# Tuning a minibinder against a Corynebacterium HEPN domain

The target is a SAV-6107-like HEPN domain-containing protein from Corynebacterium.

Target sequence: MTSQVISATTKFNHTADVSRARHQKLLDSAVLLVEQAREQFRTGEDVRAFELAYMAGLRLAGARVALSPVERKRRKPSSAWGQLALVDAEAERWAQRFQQFSGIRRDIDLGQAVEVSQLQVISLIKLVSEFLAEVSSVALVARSAA

Starting binder sequence: SINLSPKSKRLVSRAVSTLKENIGKSKAELEQIYKDAAEFLNEDEAKVFEAKFKEVLKLKAELD

Here is the predicted structure of the unmutated complex.
């Protein structure tokens, strides 16, 4: 049998550590996905590049949510963009920008014939790269405040 | 004299096609598309793309 006695201070620090670890894992994954999206775009694989960039956006939304009170909410939107939109006004603006691409992603997921333009891929990769920089900046401030 | 690989030539060519497909947009919008597309190009590709963009702007002025 294991002891379940944990002080309130230790339990609080453990919860914050778990949130930071989840944030960092999601951020690291997003960095790799953005790099892969750029590579696929340069090889002419536009649908794949779009999928990778959109996935990176979802990971960044999760990373932003992980450091916020929204992560702990029991009843929250099922969509990553919906959860992101609850974090603050700036996060809501990011979610709205990404939601412009949700229809294209849904059509791809459903196996429908989807023509993704080069401009759409360029726009999404640009957007997710900007969001990556923003999420990285927020993480640095959060670590400093701790 | 910039000699692009076949891969680099194709990448520049499709960036130019993206500009031409959007030639009916405003000059400011076309310039933004150019800047965004150029960010995916290496130094040599970007130099060739810039020369092509100038040609597209001349074409746009003639069409407008």
């Amino acid at each position: 049998m294991t002891s379940q006695v944990i002080s309130a201070t230790t339990k609080f620090n453990h919860t914050a550590d778990v949130s930071r670890a989840r944030h960092q894992k999601l951020l690291d994954s997003a960095v790799l996905l953005v790099e892969q999206a750029r590579e696929q775009f340069r090889t002419g694989e536009d649908v794949r590049a779009f999928e990778l960039a959109y996935m990176a956006g979802l990971r960044l939304a999760g990373a932003r949510v992980a450091l916020s009170p929204v992560e702990r909410k029991r009843r929250k939107p099922s969509s990553a963009w919906g959860q992101l939109a609850l974090v603050d006004a700036e996060a809501e603006r990011w979610a709205q920008r990404f939601q412009q691409f949700s229809g294209i992603r849904r059509d791809i997921d459903l196996g429908q014939a989807v023509e993704v333009s080069q401009l759409q891929v360029i726009s999404l990769i640009k957007l997710v790269s900007e969001f990556l920089a923003e999420v990285s900046s927020v993480a640095l401030v959060a670590r400093s405040a701790a | 004299s910039i000699n692009l690989s076949p891969k680099s030539k194709r990448l520049v060519s499709r960036a130019v096609s993206t500009l031409k497909e959007n030639i009916g947009k405003s000059k400011a919008e076309l310039e933004q598309i150019y800047k965004d597309a150029a960010e995916f190009l290496n130094e040599d590709e970007a130099k060739v793309f810039e020369a092509k963009f100038k040609e597209v702007l001349k074409l746009k002025a003639e069409l407008d």

Every structure and binding outcome here is computed, not measured.

1. Q: Would changing the binder's arginine 14 to tyrosine and phenylalanine 40 to isoleucine make a stronger or a weaker candidate? A: Far weaker, the prediction says. In the parent sequence, currently the starting design, Arg14 on helix 1 hydrogen-bonds to the backbone of target Phe41 and pairs with target Asp46. Phe40 on helix 2 nestles against the target's Arg38, Phe41, Ile122 and Ile125. Tyrosine lacks the charge and isoleucine the broad ring, so either could be responsible. No reliable bound structure emerges, and neither substitution is kept.

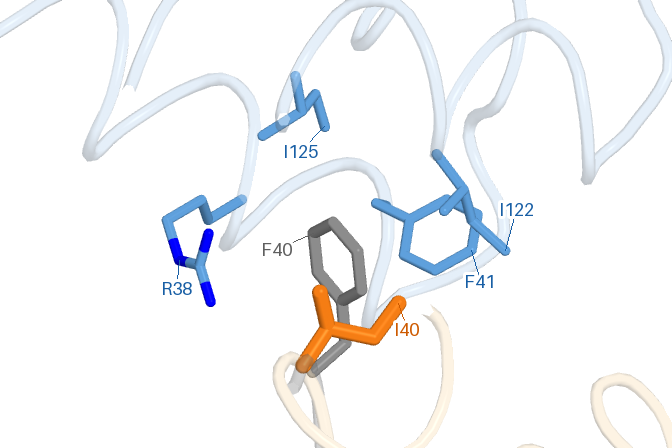
Phenylalanine 40 to isoleucine, overlaid on the parent's pose near target Arg38, Phe41, Ile122 and Ile125, with the old side chain gray, the new one orange and target residues blue. These views use one predicted model apiece and draw its polar contacts as dashes; the text goes by what most predictions agree on, which may be fewer bonds.

2. Q: Does changing leucine 11 to glutamate, threonine 18 to asparagine and phenylalanine 40 to glutamine damage binding? A: It does; predicted binding suffers badly, and the parent stays. On helix 1, Leu11 normally rests against target Arg42 and Thr18 hydrogen-bonds to target Gln118. The candidate cannot be placed with confidence. Trading two hydrophobic side chains for polar ones plausibly strips away much of the packing.

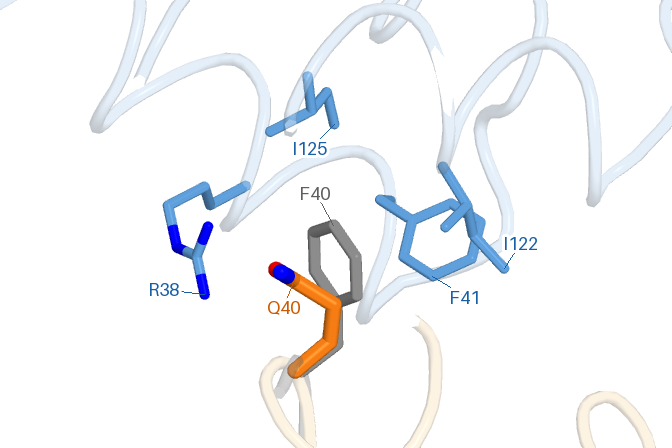
Phenylalanine 40 to glutamine, overlaid on the parent's pose beside target Arg38, Phe41, Ile122 and Ile125.

3. Q: Is the interaction likely to be reinforced by serine 5 to proline and glutamate 50 to lysine? A: No, it is predicted to be left about as is. Neither position, one in a loop and one on helix 3, touches the target consistently before or after. Binder Lys7 no longer sits near the like-charged target Arg42, but no net gain follows, and the parent is retained.

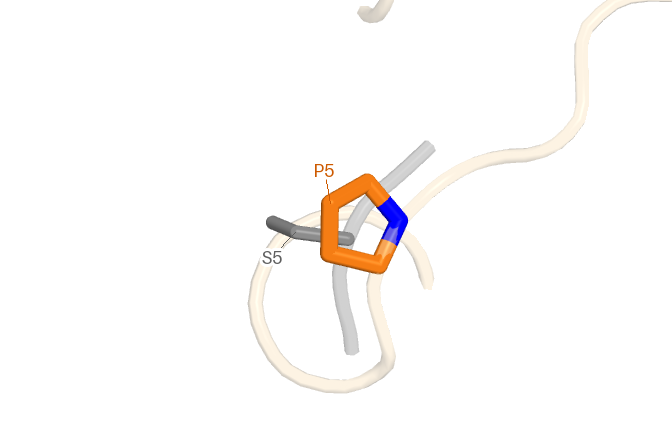
Serine 5 to proline, with no target residue near enough to draw.

4. Q: Would lysine 7 to threonine with lysine 25 to phenylalanine give a stronger or a weaker candidate? A: Weaker, by the prediction, so both are dropped. Thr7 on helix 1 removes a positive charge near target Arg42 and makes no lasting contact. In the loop, Phe25 only grazes target Leu119, as the lysine does. Relieving repulsion ought to help, and the contacts don't explain the loss.

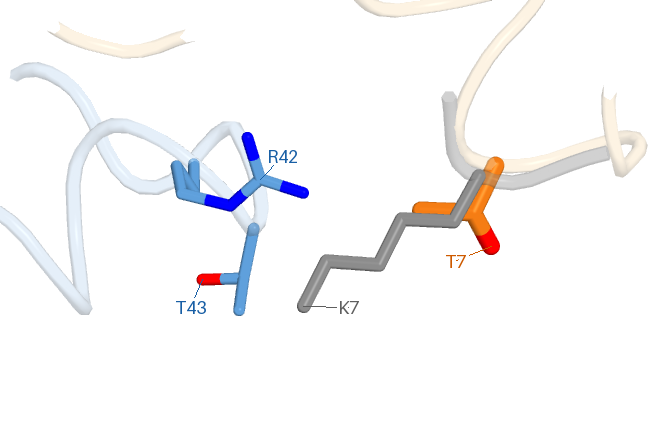
Lysine 7 to threonine, near target Arg42 and Thr43.

5. Q: Do glutamine 32 to aspartate and phenylalanine 40 to tyrosine harm binding? A: They do; modelled binding falls sharply, leaving no dependable pose and no change of parent. Gln32 on helix 2 merely brushes target Lys126, which makes the central Phe40 the likelier suspect. Tyrosine keeps the ring but adds a hydroxyl that may be hard to accommodate on a largely hydrophobic patch, though the pair can't be separated.

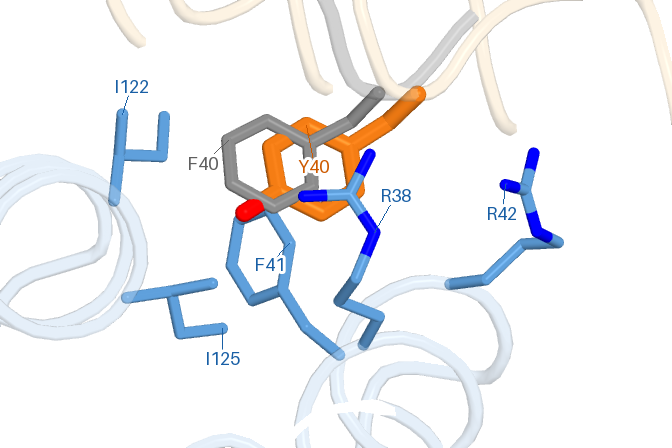
Phenylalanine 40 to tyrosine, among target Arg38, Phe41, Arg42, Ile122 and Ile125.

6. Q: Is asparagine 22 to phenylalanine likely to strengthen the interaction? A: No, it is predicted to undermine it, and Asn22 stays. This helix 1 residue scarcely reaches target Leu119, whereas the new ring packs against it. Phenylalanine on leucine looks like a good match, so the contacts leave this result unexplained. An added hydrophobic contact is no guarantee of a better design.

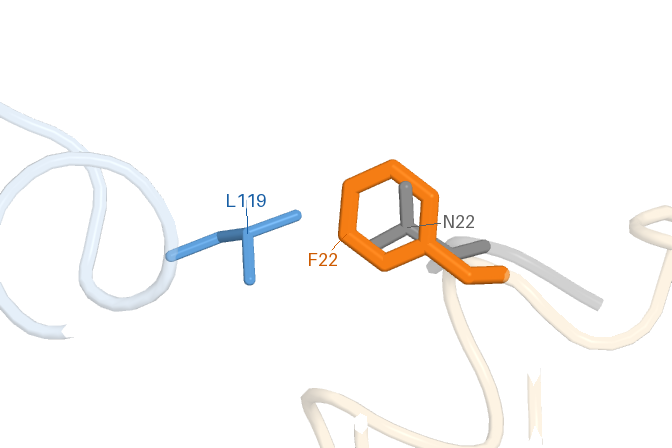
Asparagine 22 to phenylalanine, beside target Leu119.

7. Q: Would the binder be stronger or weaker with asparagine 42 to threonine and alanine 51 to lysine? A: Stronger, according to the prediction, and this candidate becomes the parent sequence. The binder's loop residue 42 only skims the target's Arg42 in either form, and position 51 on helix 3 has no steady contact. The benefit may come through the binder's own fold, but no new contact accounts for it.

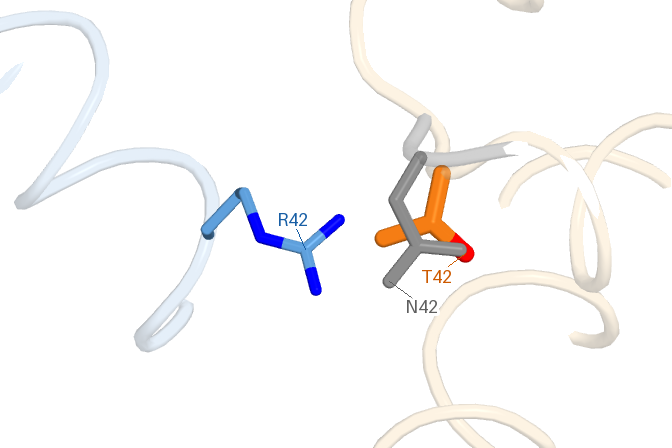
Binder asparagine 42 to threonine, next to target Arg42.

8. Q: Does alanine 15 to leucine damage binding? A: It doesn't; predicted binding improves, and Leu15 is carried forward. Alanine on helix 1 hardly reaches target Gln118, while leucine packs against both that residue and target Phe41. Binder Arg14 gives up its packing on those two, and binder Thr18 gains contact with target Leu119. This lone substitution earns the credit, probably because a larger hydrophobic side chain fills space beside the target's aromatic ring.

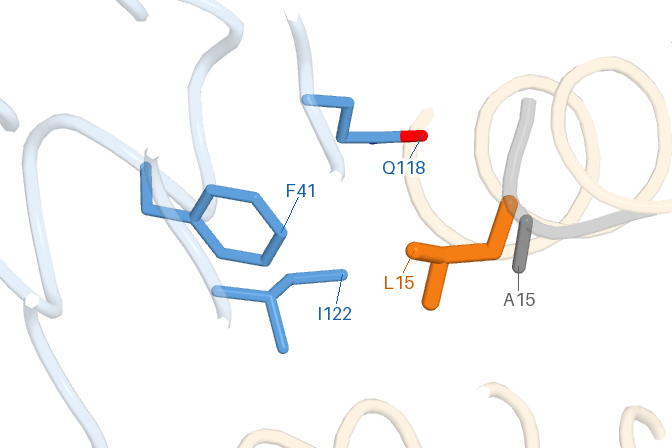
Alanine 15 to leucine, with target Phe41, Gln118 and Ile122.

9. Q: Are arginine 10 to lysine and leucine 15 to isoleucine likely to reinforce the interaction? A: No, the prediction leaves it roughly unchanged, so the parent stands. Position 10 on helix 1 makes no stable contact either way. Ile15 loses target Gln118 but still leans on target Phe41, suggesting that covering the ring is what matters here.

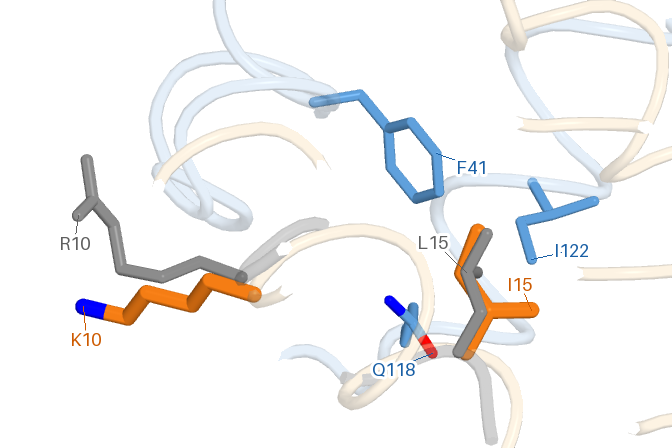
Leucine 15 to isoleucine and arginine 10 to lysine, with target Phe41, Gln118 and Ile122.

10. Q: Would serine 17 to lysine, leucine 41 to alanine and glutamate 62 to lysine make a stronger or a weaker candidate? A: Stronger, as modelled, and all three enter the parent sequence. Positions 17 and 62, on helices 1 and 3, never settle against the target, and the binder's loop residue 41 stays at the fringe of target Arg42. Binder Leu15 even loses its packing on target Gln118, and binder Thr18 its packing on target Leu119. The contacts offer no reason for the gain, and no one substitution can be credited.

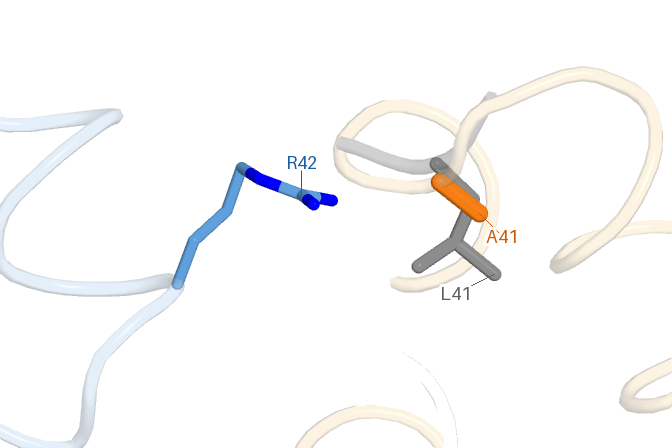
Binder leucine 41 to alanine, near target Arg42.

11. Q: Is binding hurt by arginine 14 to leucine, lysine 25 to isoleucine and glutamate 45 to alanine? A: It is; predicted binding collapses, with no trustworthy pose, and none is kept. In the current parent, Arg14 hydrogen-bonds to the backbone of target Arg42 and lies against target Gly44, while Glu45 on helix 3 forms a salt bridge with that same target arginine. Leucine and alanine can supply neither polar interaction, which probably matters more than the change at peripheral Lys25.

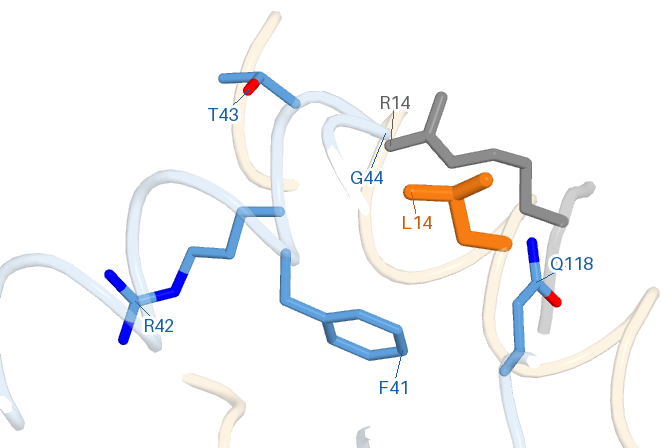
Arginine 14 to leucine, with target Phe41, Arg42, Thr43, Gly44 and Gln118.

12. Q: Is the interaction likely to be reinforced by leucine 11 to threonine and phenylalanine 40 to aspartate? A: No, it is predicted to be severely undermined, and the parent is kept. No convincing complex forms. Threonine offers less surface than Leu11 to target Arg42, and aspartate would put a small charged group on the hydrophobic patch that Phe40 covers.

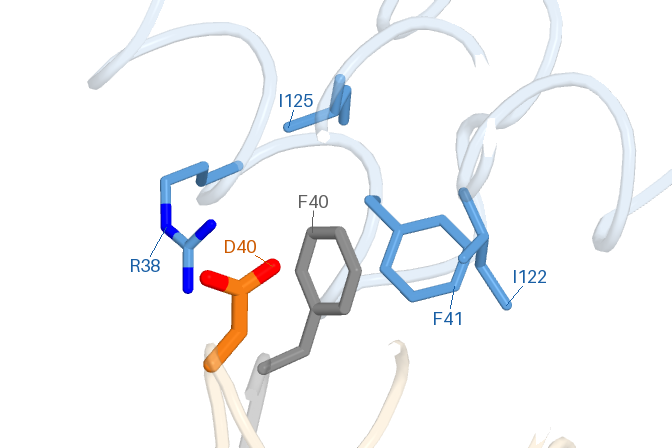
Phenylalanine 40 to aspartate, overlaid on the parent's pose by target Arg38, Phe41, Ile122 and Ile125.

13. Q: Would aspartate 36 to phenylalanine with phenylalanine 40 to aspartate give a stronger or a weaker candidate? A: Much weaker, the prediction says, and the swap is discarded. The binder shifts so that Phe36, a turn along helix 2, takes over the patch of target Arg38, Phe41, Ile122 and Ile125, while Asp40 forms salt bridges with target Arg38 and Arg42. Gone are Asp36's salt bridge to target Lys126, Arg14's backbone hydrogen bond and Leu15's packing on target Phe41. The patch seems to attract a ring, but new contacts with target Gln118 and Leu119 apparently can't repay those losses.

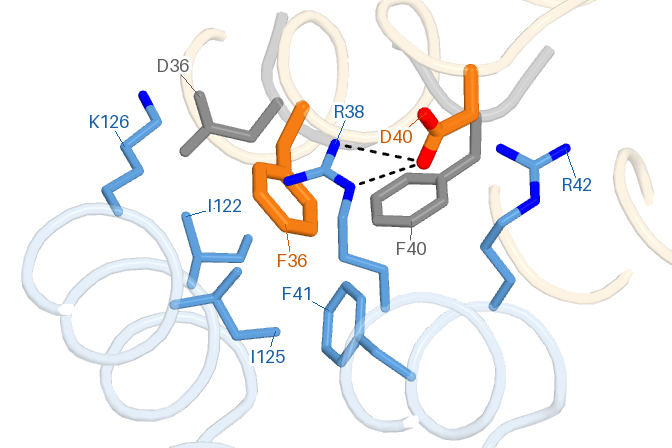
Aspartate 36 to phenylalanine and phenylalanine 40 to aspartate, with the old binder overlaid on the new pose near target Arg38, Phe41, Arg42, Ile122, Ile125 and Lys126.

14. Q: Do leucine 11 to isoleucine and isoleucine 33 to proline damage binding? A: They do; computed binding drops steeply, the pose is uncertain, and the parent remains. Ile33 sits within helix 2 and packs on target Leu119. Proline lacks the backbone hydrogen a helix needs and may distort the segment carrying Asp36 and Phe40. The milder change beside target Arg42 could also contribute.

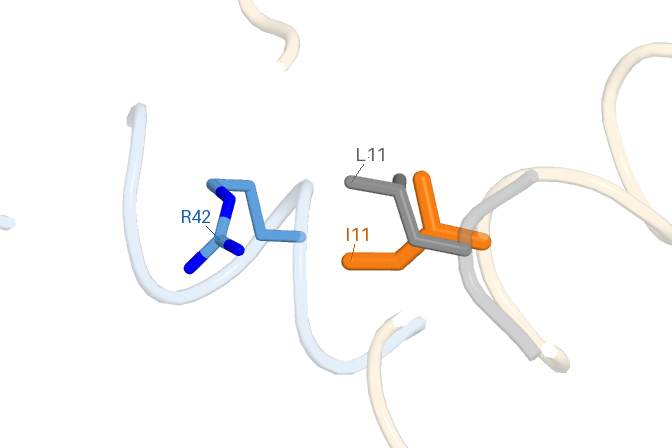
Leucine 11 to isoleucine, beside target Arg42.

15. Q: Are lysine 7 to leucine and arginine 14 to histidine likely to strengthen the interaction? A: No, they are predicted to weaken it greatly, and both are set aside. Leu7 removes the like charge near target Arg42 without finding a partner. His14 packs on and hydrogen-bonds to target Gln118, leaving the Arg42 backbone and Gly44. Arginine's long reach to that part of the target appears hard to replace.

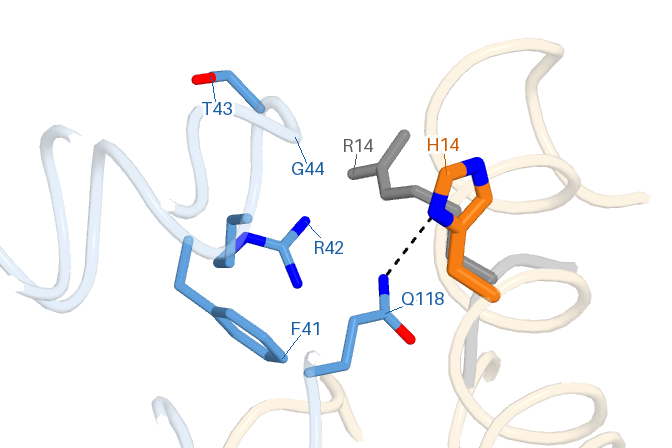
Arginine 14 to histidine, with target Phe41, Arg42, Thr43, Gly44 and Gln118.

16. Q: Would the binder be stronger or weaker with lysine 7 to histidine, isoleucine 33 to valine and alanine 41 to isoleucine? A: Weaker, as computed, so the parent holds. His7 gains packing on target Thr43, Val33 still meets target Leu119, and binder Ile41 only brushes target Phe41 and Arg42. Elsewhere, the salt bridge to target Lys126 passes from binder Asp36 to Glu39, and binder Phe40 loses its backbone hydrogen bond to target Arg42. That disturbance of helix 2 may outweigh the added packing.

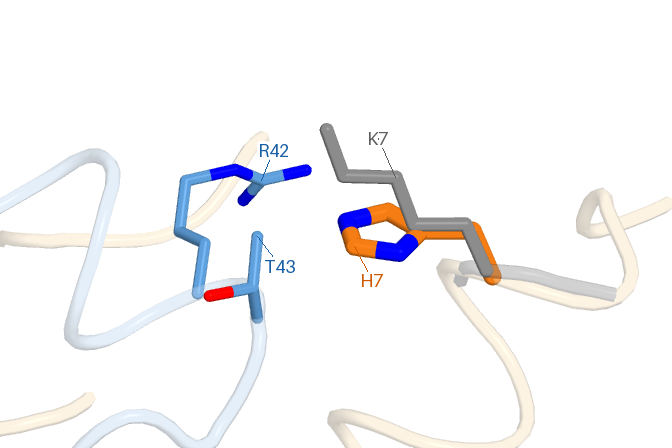
Lysine 7 to histidine, near target Arg42 and Thr43.

17. Q: Does changing threonine 18 to glutamine, phenylalanine 40 to tyrosine and glutamate 45 to valine impair binding? A: It does; predicted binding suffers heavily, no credible pose remains, and the parent is unchanged. Valine cannot form Glu45's salt bridge with target Arg42, and the longer glutamine may misplace Thr18's hydrogen bond to target Gln118. Tyr40 again accompanies a large loss, though the blame can't be apportioned.

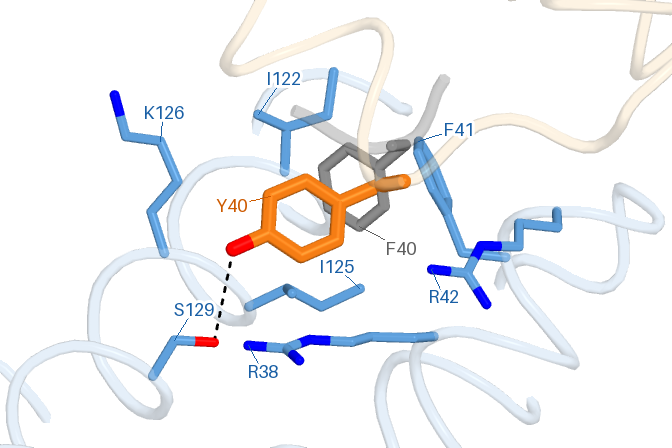
Phenylalanine 40 to tyrosine, with target Arg38, Phe41, Arg42, Ile122, Ile125, Lys126 and Ser129.

18. Q: Is the interaction likely to be reinforced by lysine 7 to serine, arginine 14 to leucine and phenylalanine 40 to leucine? A: No, the prediction has it deeply undermined, and none is adopted. Ser7 makes no steady contact, and Leu14 trades the backbone hydrogen bond for packing on target Phe41 and Gln118. Leu40 still meets target Phe41, Ile122 and Ile125, but loses target Arg38 and the backbone bond to target Arg42. Hydrophobic contact alone seems insufficient.

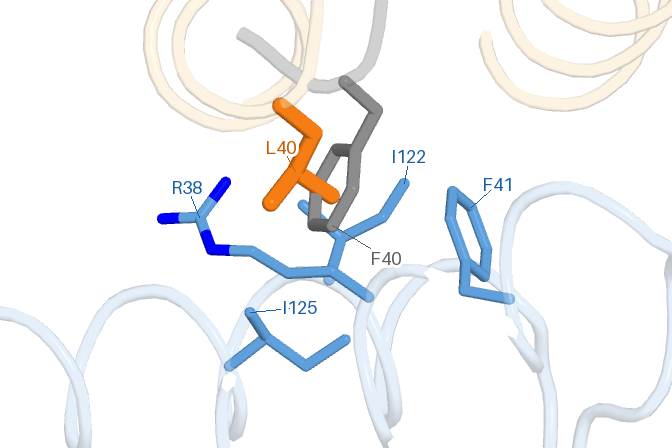
Phenylalanine 40 to leucine, with target Arg38, Phe41, Ile122 and Ile125.

The best design overall is candidate 10, with a confidently modelled interface and far better predicted binding than the start. It carries alanine 15 to leucine, serine 17 to lysine, leucine 41 to alanine, asparagine 42 to threonine, alanine 51 to lysine and glutamate 62 to lysine.

Final binder sequence: SINLSPKSKRLVSRLVKTLKENIGKSKAELEQIYKDAAEFATEDEAKVFEKKFKEVLKLKAKLD

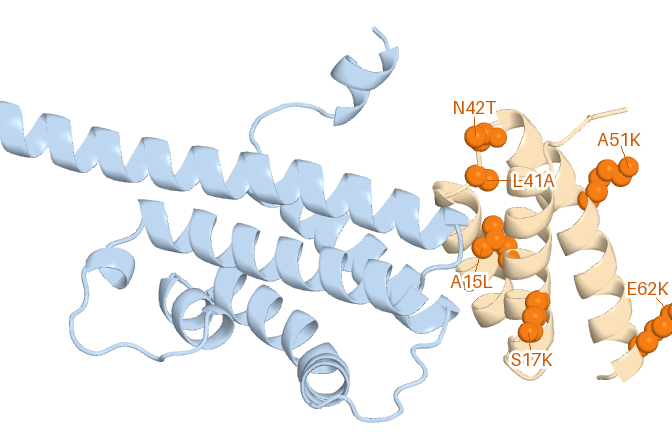
The whole final complex, with the target pale blue, the binder pale orange and side chains that differ from the start as orange spheres.

What does this target want? The predictions favor phenylalanine at binder position 40, covering the target's Arg38, Phe41, Ile122 and Ile125, and arginine at 14, reaching the target backbone. Every candidate replacing either fares far worse, though always alongside other substitutions. They also favor leucine or isoleucine at 15 against target Phe41, the only gain traced to a single change.

Around that core, the favored design keeps acidic Asp36 and Glu45 opposite target Lys126 and Arg42, hydrophobic Leu11 and Ile33 on target Arg42 and Leu119, and hydrogen bonds from Thr18 to target Gln118 and, through the backbone, from Glu39 to target Arg38. The predictions argue against trading these polar links for hydrophobic bulk, putting proline in helix 2 or placing phenylalanine at 22. Even Lys7 seems best left alone, since no candidate replacing it improves, despite the like charge nearby.